The target is a C-type lectin domain-containing protein from oysters (Ostreidae), and the sequence used may be just one domain of it. The binding site spans a helix and nearby loops, approached by an 89-residue helical minibinder.

Target sequence: MSALWFCSFALWVSIASVNAVGCPNGFLQHDDSCYKFFHSTRATWAEAMLYCQLFKSHLAVIETQREQNFVEGLLRRDYQTGLPDGCWIDGTDALVEGEWIWTTTGKAIATDDYQKWFPGEPNSNGRGEDCMGLLHHENYNWSDESCEVMNNFLCEASLVETDTVIG

Starting binder: SREERKEERKEEFIEFLLRDLVRFYLRYVEELEEFASRSGRRGNPKAEAEEFFAPLVEIARQYLHNRLGVDDETFDEKLDRVLKKEASQ

The target's helix displays Trp45, Ala46, Met49, Leu50, Tyr51 and Leu54, with acidic Glu47, Asp130 and Glu148 in and around the site. All structures here are predicted, and each effect comes from comparing modelled interfaces rather than from measurement. Every swap is made in the binder, starting from the baseline, the best design so far.

## Trial 1: positions 9 and 56

Arg9→Tyr with Leu56→Phe is predicted to be neutral. Arg9 hydrogen-bonds to the backbone of target Asp93 and Ala94 and forms a salt bridge with Asp130. In a shifted pose, Tyr9 instead lies against target Leu95 and Val96 and hydrogen-bonds to Glu99. Phe56 keeps target Leu50 but trades Leu54 for Tyr51, so gains and losses may cancel.

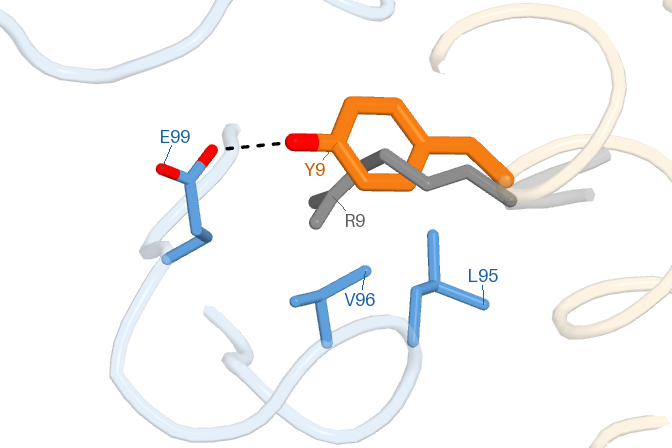
Arg9→Tyr near target Leu95, Val96 and Glu99, with the old binder overlaid on the new pose (old side chain gray, new orange, target residues blue). Here and below, any dashes link polar atoms that lie close in one sampled model; a bond that most other predictions lack is treated as absent in the text.

## Trial 2: positions 52 and 59

Phe52→Tyr and Ile59→Arg leave predicted affinity essentially unchanged. Position 52 still touches target Leu54, and position 59 still touches target Gln53. Neither new polar group finds a bonding partner, and the starting design remains the baseline.

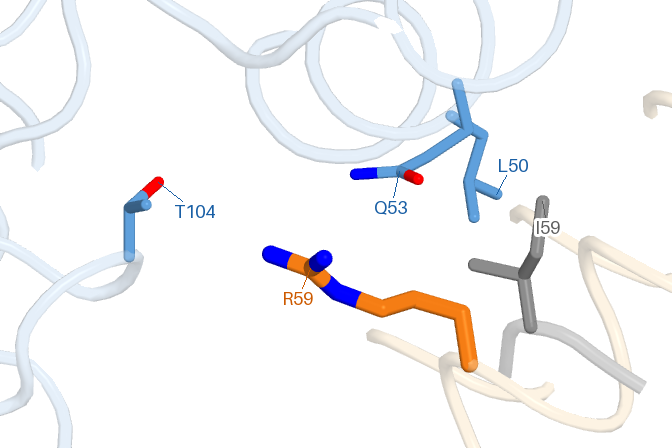
Ile59→Arg with target Leu50, Gln53 and Thr104.

## Trial 3: positions 17 and 27

With Leu17→Glu and Arg27→Leu, predicted affinity is far lower. No reliable pose emerges, so only the old contacts offer clues. Leu17 grazes target Ala46 and Met49, nonpolar surroundings that would poorly accommodate a charge, while Arg27 forms a salt bridge with target Glu47. Either swap could be responsible.

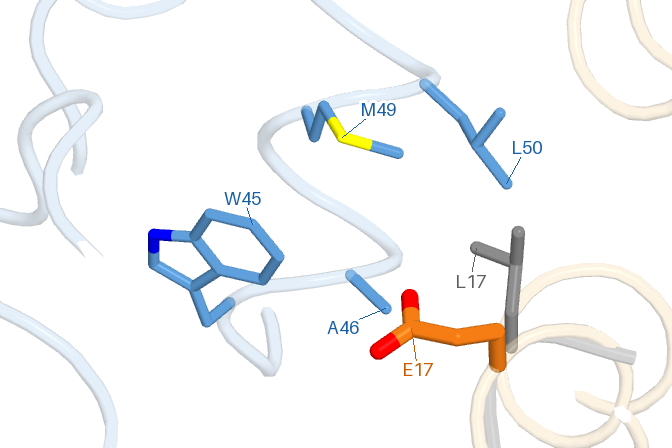
Leu17→Glu, overlaid on the earlier pose, near target Trp45, Ala46, Met49 and Leu50.

## Trial 4: positions 9 and 27

Arg9→Gln plus Arg27→Ala is expected to reduce affinity sharply. The binder has no dependable placement, and both arginines that paired with target Asp130 and Glu47 are gone. Charge alone is an incomplete explanation, since Tyr9 was tolerated; perhaps glutamine cannot supply that ring's substitute contacts.

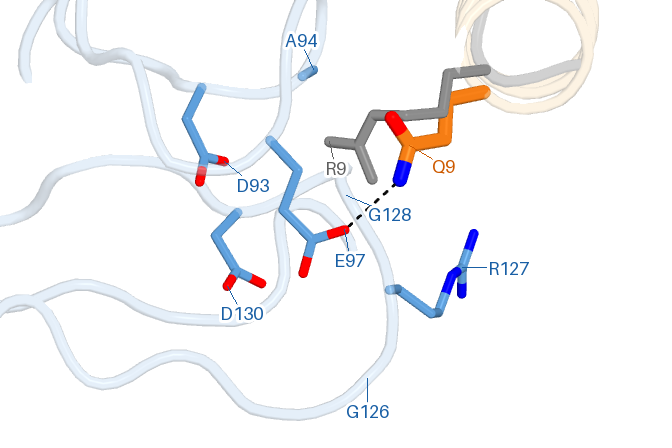
Arg9→Gln with target Asp93, Ala94, Glu97 and Asp130.

## Trial 5: positions 24 and 59

Phe24→Leu with Ile59→Ala is predicted to be beneficial. Leu24 keeps the contact with target Tyr51 and adds Glu47, while Ala59 still reaches target Gln53. Binder Leu17 also settles against target Met49. Smaller side chains may let the helices sit closer, though neither swap can be credited alone. Both enter the baseline.

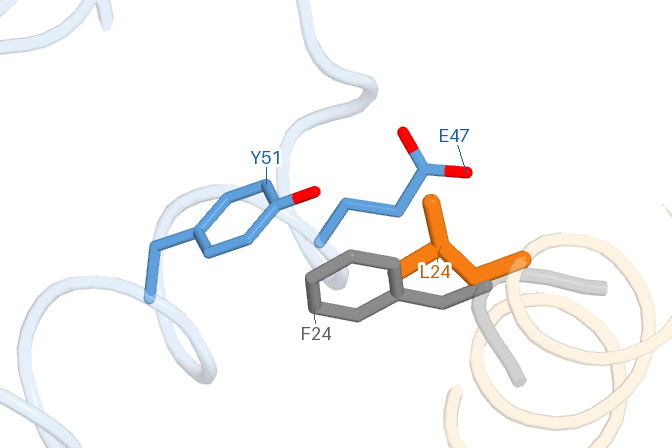
Phe24→Leu beside target Glu47 and Tyr51.

## Trial 6: positions 16 and 17

Predicted affinity falls steeply with Phe16→Ile and Leu17→Ala. In the baseline, Phe16 covers target Ala46 and Cys147, and Leu17 meets Met49 and Leu50. The variant cannot be placed with confidence, plausibly because shortening both neighbours leaves a hydrophobic patch underfilled.

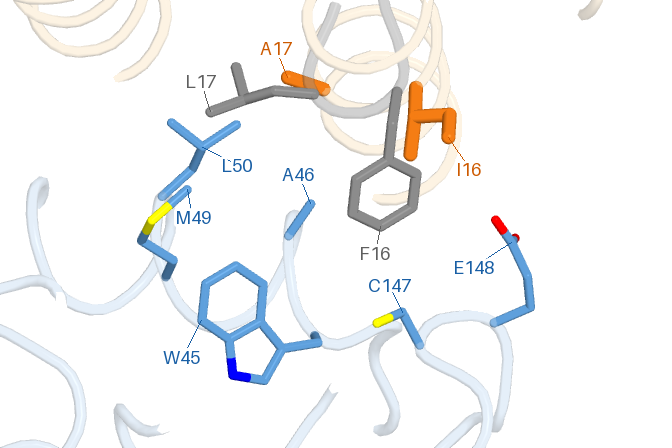
Phe16→Ile and Leu17→Ala with target Trp45, Ala46, Met49, Leu50 and Cys147.

## Trial 7: positions 13 and 24

Phe13→Val with Leu24→Lys is predicted to be strongly deleterious. No convincing complex forms. Valine probably cannot span target Trp45, Ala94 and Leu95 as Phe13 does, and lysine puts a charge where Leu24 rests against target Tyr51 and Glu47. Their separate costs are unknown.

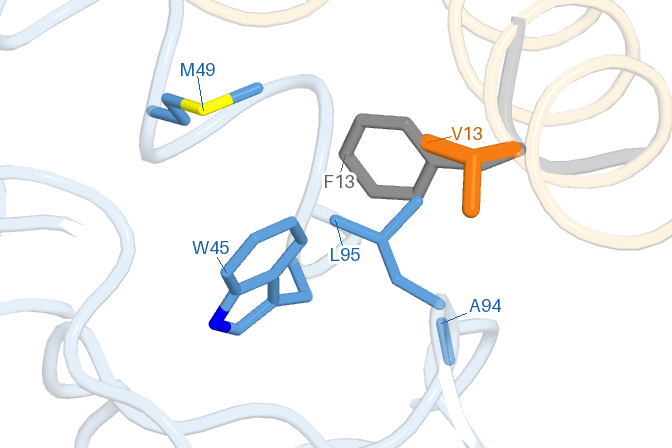
Phe13→Val, overlaid on the earlier pose, near target Trp45, Met49, Ala94 and Leu95.

## Trial 8: positions 19 and 21

Arg19→Met and Leu21→Met give much lower predicted affinity. The pose becomes uncertain. Met21 preserves the hydrophobic character of the leucine touching target Leu50, whereas Met19 cannot replace the salt bridge to target Glu148, making it the likelier cause.

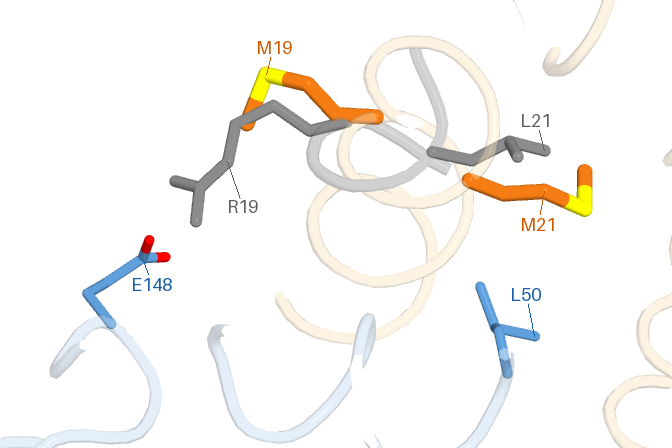
Arg19→Met and Leu21→Met with target Leu50 and Glu148.

## Trial 9: positions 17 and 19

Leu17→Asn with Arg19→Lys is expected to reduce affinity greatly. No trustworthy pose results. Asparagine brings a polar amide to the spot facing target Met49 and Leu50. Lysine retains the positive charge, but may not match arginine's reach and geometry toward target Glu148.

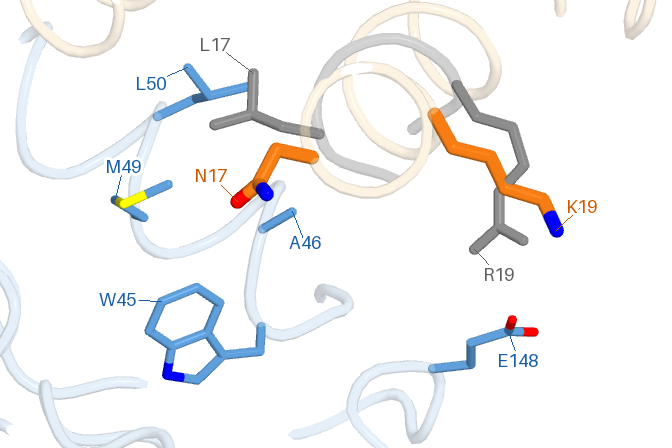
Leu17→Asn and Arg19→Lys, overlaid on the earlier pose, near target Met49, Leu50 and Glu148.

## Trial 10: position 16

Phe16→Met is expected to enhance affinity. Met16 keeps target Cys147 and exchanges Ala46 for Trp45, while binder Glu12 gains a salt bridge with target Arg127. A long, flexible side chain may fit against tryptophan better than a rigid ring does. Met16 is carried forward.

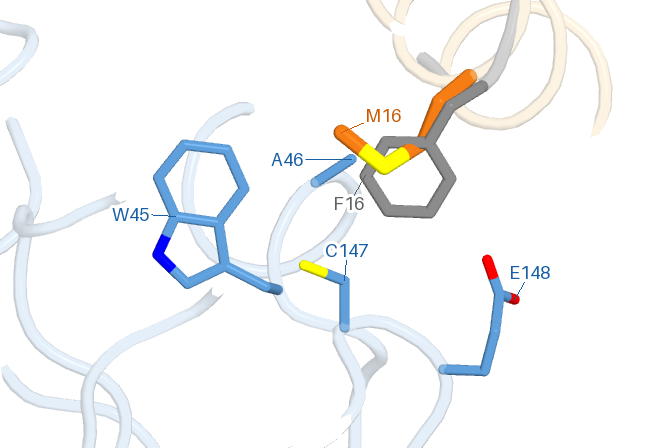
Phe16→Met with target Trp45, Ala46, Cys147 and Glu148.

## Trial 11: positions 13 and 21

For Phe13→Gln with Leu21→Phe, predicted affinity is much lower. The binder finds no credible pose. Glutamine removes the aromatic surface facing target Trp45, Ala94 and Leu95, and a ring at position 21 may crowd target Leu50.

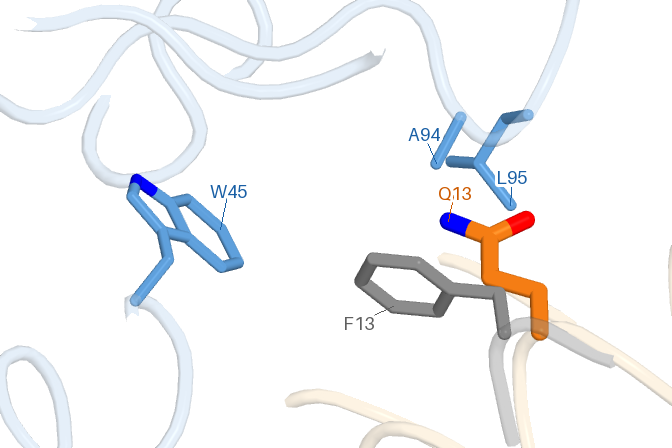
Phe13→Gln, overlaid on the earlier pose, near target Trp45, Ala94 and Leu95.

## Trial 12: position 59

Ala59→Leu is predicted to be neutral. Leucine makes fuller contact with target Gln53, which alanine now only brushes, but covering this polar residue apparently earns little. The baseline keeps Ala59.

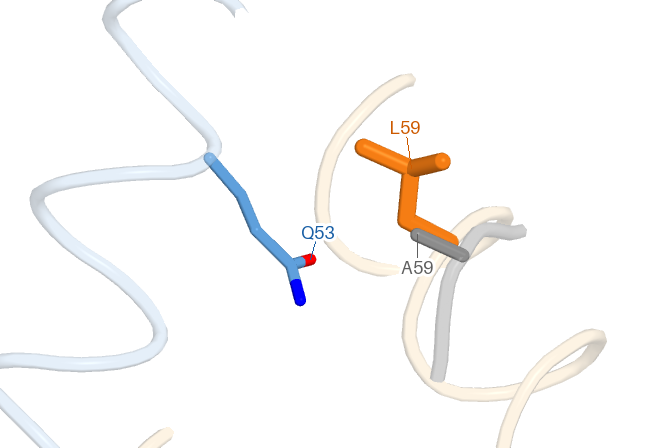
Ala59→Leu beside target Gln53.

## Trial 13: positions 19 and 56

Arg19→Pro with Leu56→Ile is predicted to be severely deleterious. The complex is no longer well defined. Proline removes the salt bridge to target Glu148 and tends to break helices. Isoleucine may also fit target Gln53 and Leu54 less well than Leu56 does.

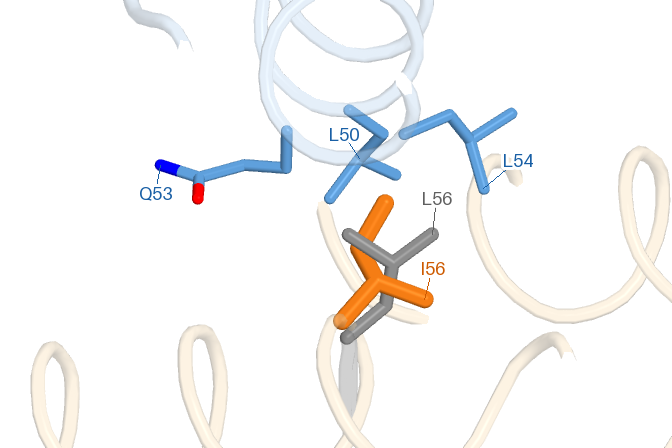
Leu56→Ile with target Leu50, Gln53 and Leu54.

## Trial 14: position 21

Leu21→Ile lowers predicted affinity. Ile21 still touches target Leu50, but binder Glu12 and Arg27 lose their salt bridges to target Arg127 and Glu47. Branching next to the backbone may nudge the helix, although the local contact does not explain the loss.

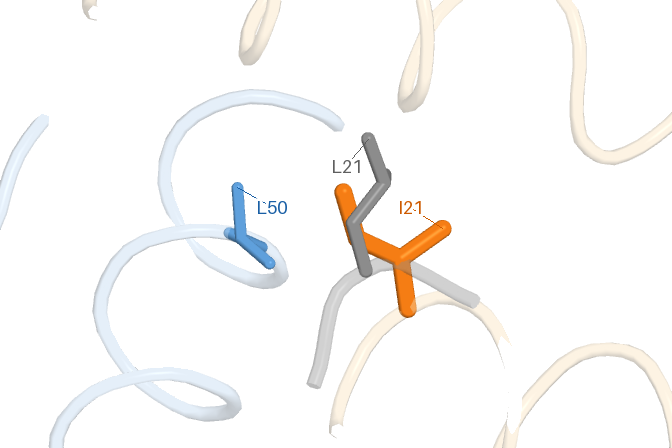
Leu21→Ile beside target Leu50.

## Trial 15: position 27

Arg27→Leu leaves predicted affinity about where it was, and is not kept. The salt bridge to target Glu47 disappears and Leu27 finds no lasting partner, while binder Arg67 gains a hydrogen bond to the backbone of target Thr103. The bridge seems dispensable here, which points toward Glu17 as the problem in trial 3.

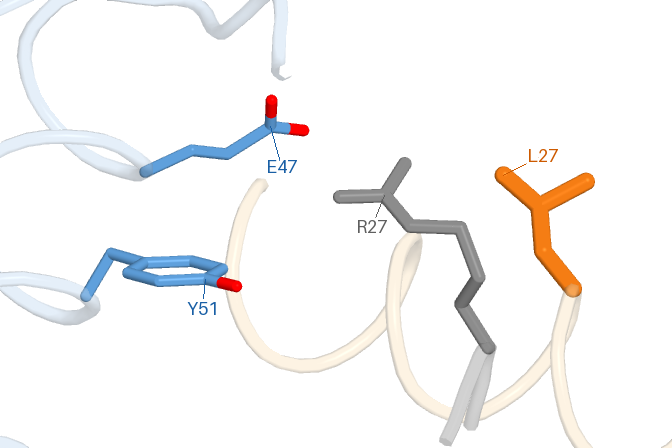
Arg27→Leu with target Glu47 and Tyr51.

## Trial 16: positions 20 and 21

Asp20→Lys with Leu21→Ile makes predicted affinity far lower. Lysine might seem to suit the nearby target Glu47 and Glu148, yet no reliable pose remains. Ile21 alone cost less, suggesting that Asp20's compact fit and hydrogen bond to target Thr44 matter more than relieving charge repulsion.

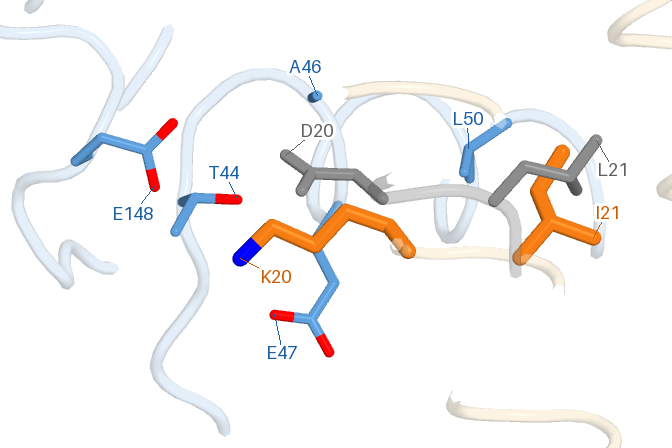
Asp20→Lys and Leu21→Ile with target Thr44, Ala46, Glu47, Leu50 and Glu148.

## Trial 17: positions 17 and 21

Leu17→Val with Leu21→Met is expected to enhance affinity greatly. Val17 sits against target Met49, which Leu17 only skims in the baseline, and Met21 keeps target Leu50. Binder Tyr63 gains a hydrogen bond to target Thr103. The pair may seat the helices better, and both swaps join the baseline. Met21's presence here strengthens the case against Met19 in trial 8.

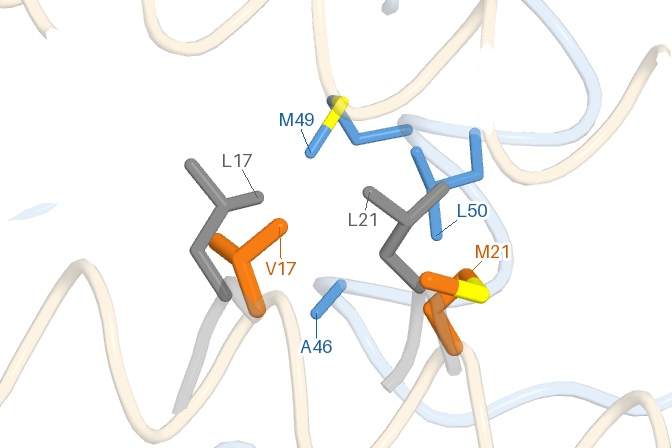
Leu17→Val and Leu21→Met with target Ala46, Met49 and Leu50.

## Trial 18: position 16

Met16→Glu is predicted to be strongly deleterious. The binder loses any well-defined placement. A carboxylate probably fares badly against target Trp45 and Cys147, where methionine supplies nonpolar contact, and target Glu148 may repel it.

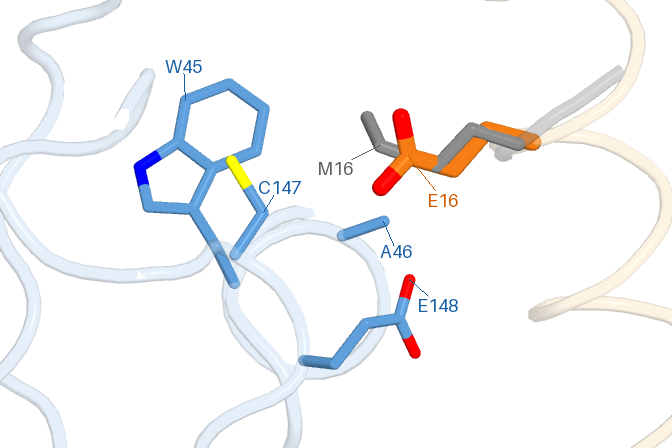
Met16→Glu with target Trp45, Ala46, Cys147 and Glu148.

## What the target wants

The best design comes from trial 17 and carries Phe16→Met, Leu17→Val, Leu21→Met, Phe24→Leu and Ile59→Ala. Its interface is modelled with confidence, and its predicted affinity is far higher than at the start.

Final binder: SREERKEERKEEFIEMVLRDMVRLYLRYVEELEEFASRSGRRGNPKAEAEEFFAPLVEAARQYLHNRLGVDDETFDEKLDRVLKKEASQ

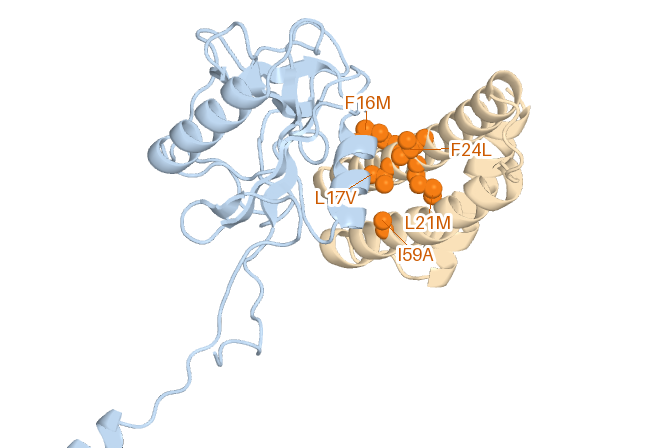
The final complex, with the target pale blue, the binder pale orange and the changed side chains as orange spheres.

The predictions favor a well-fitted hydrophobic face on the binder's first helix: Phe13 against target Trp45, Ala94 and Leu95, flexible Met16 against Trp45 and Cys147, compact Val17 against Met49, Met21 against Leu50, and Leu24 against Tyr51.

Around that face, they favor keeping binder Arg19 paired with target Glu148 and binder Asp20 bonded to target Thr44, although both were only changed in paired swaps. Binder Arg9 anchors to the backbone of target Asp93 and Ala94 and to Asp130, with tyrosine a possible alternative. On the second helix, Leu56 and Tyr63 add contacts with target Leu50, Met49 and Thr103. Binder positions 27, 52 and 59 appear more permissive.

The clearest things to avoid are glutamate at binder position 16 and isoleucine at 21. Paired swaps also argue against polar residues at 13, 17 and 24, too little bulk at 13 or 17, lysine at 20, and proline within the first helix.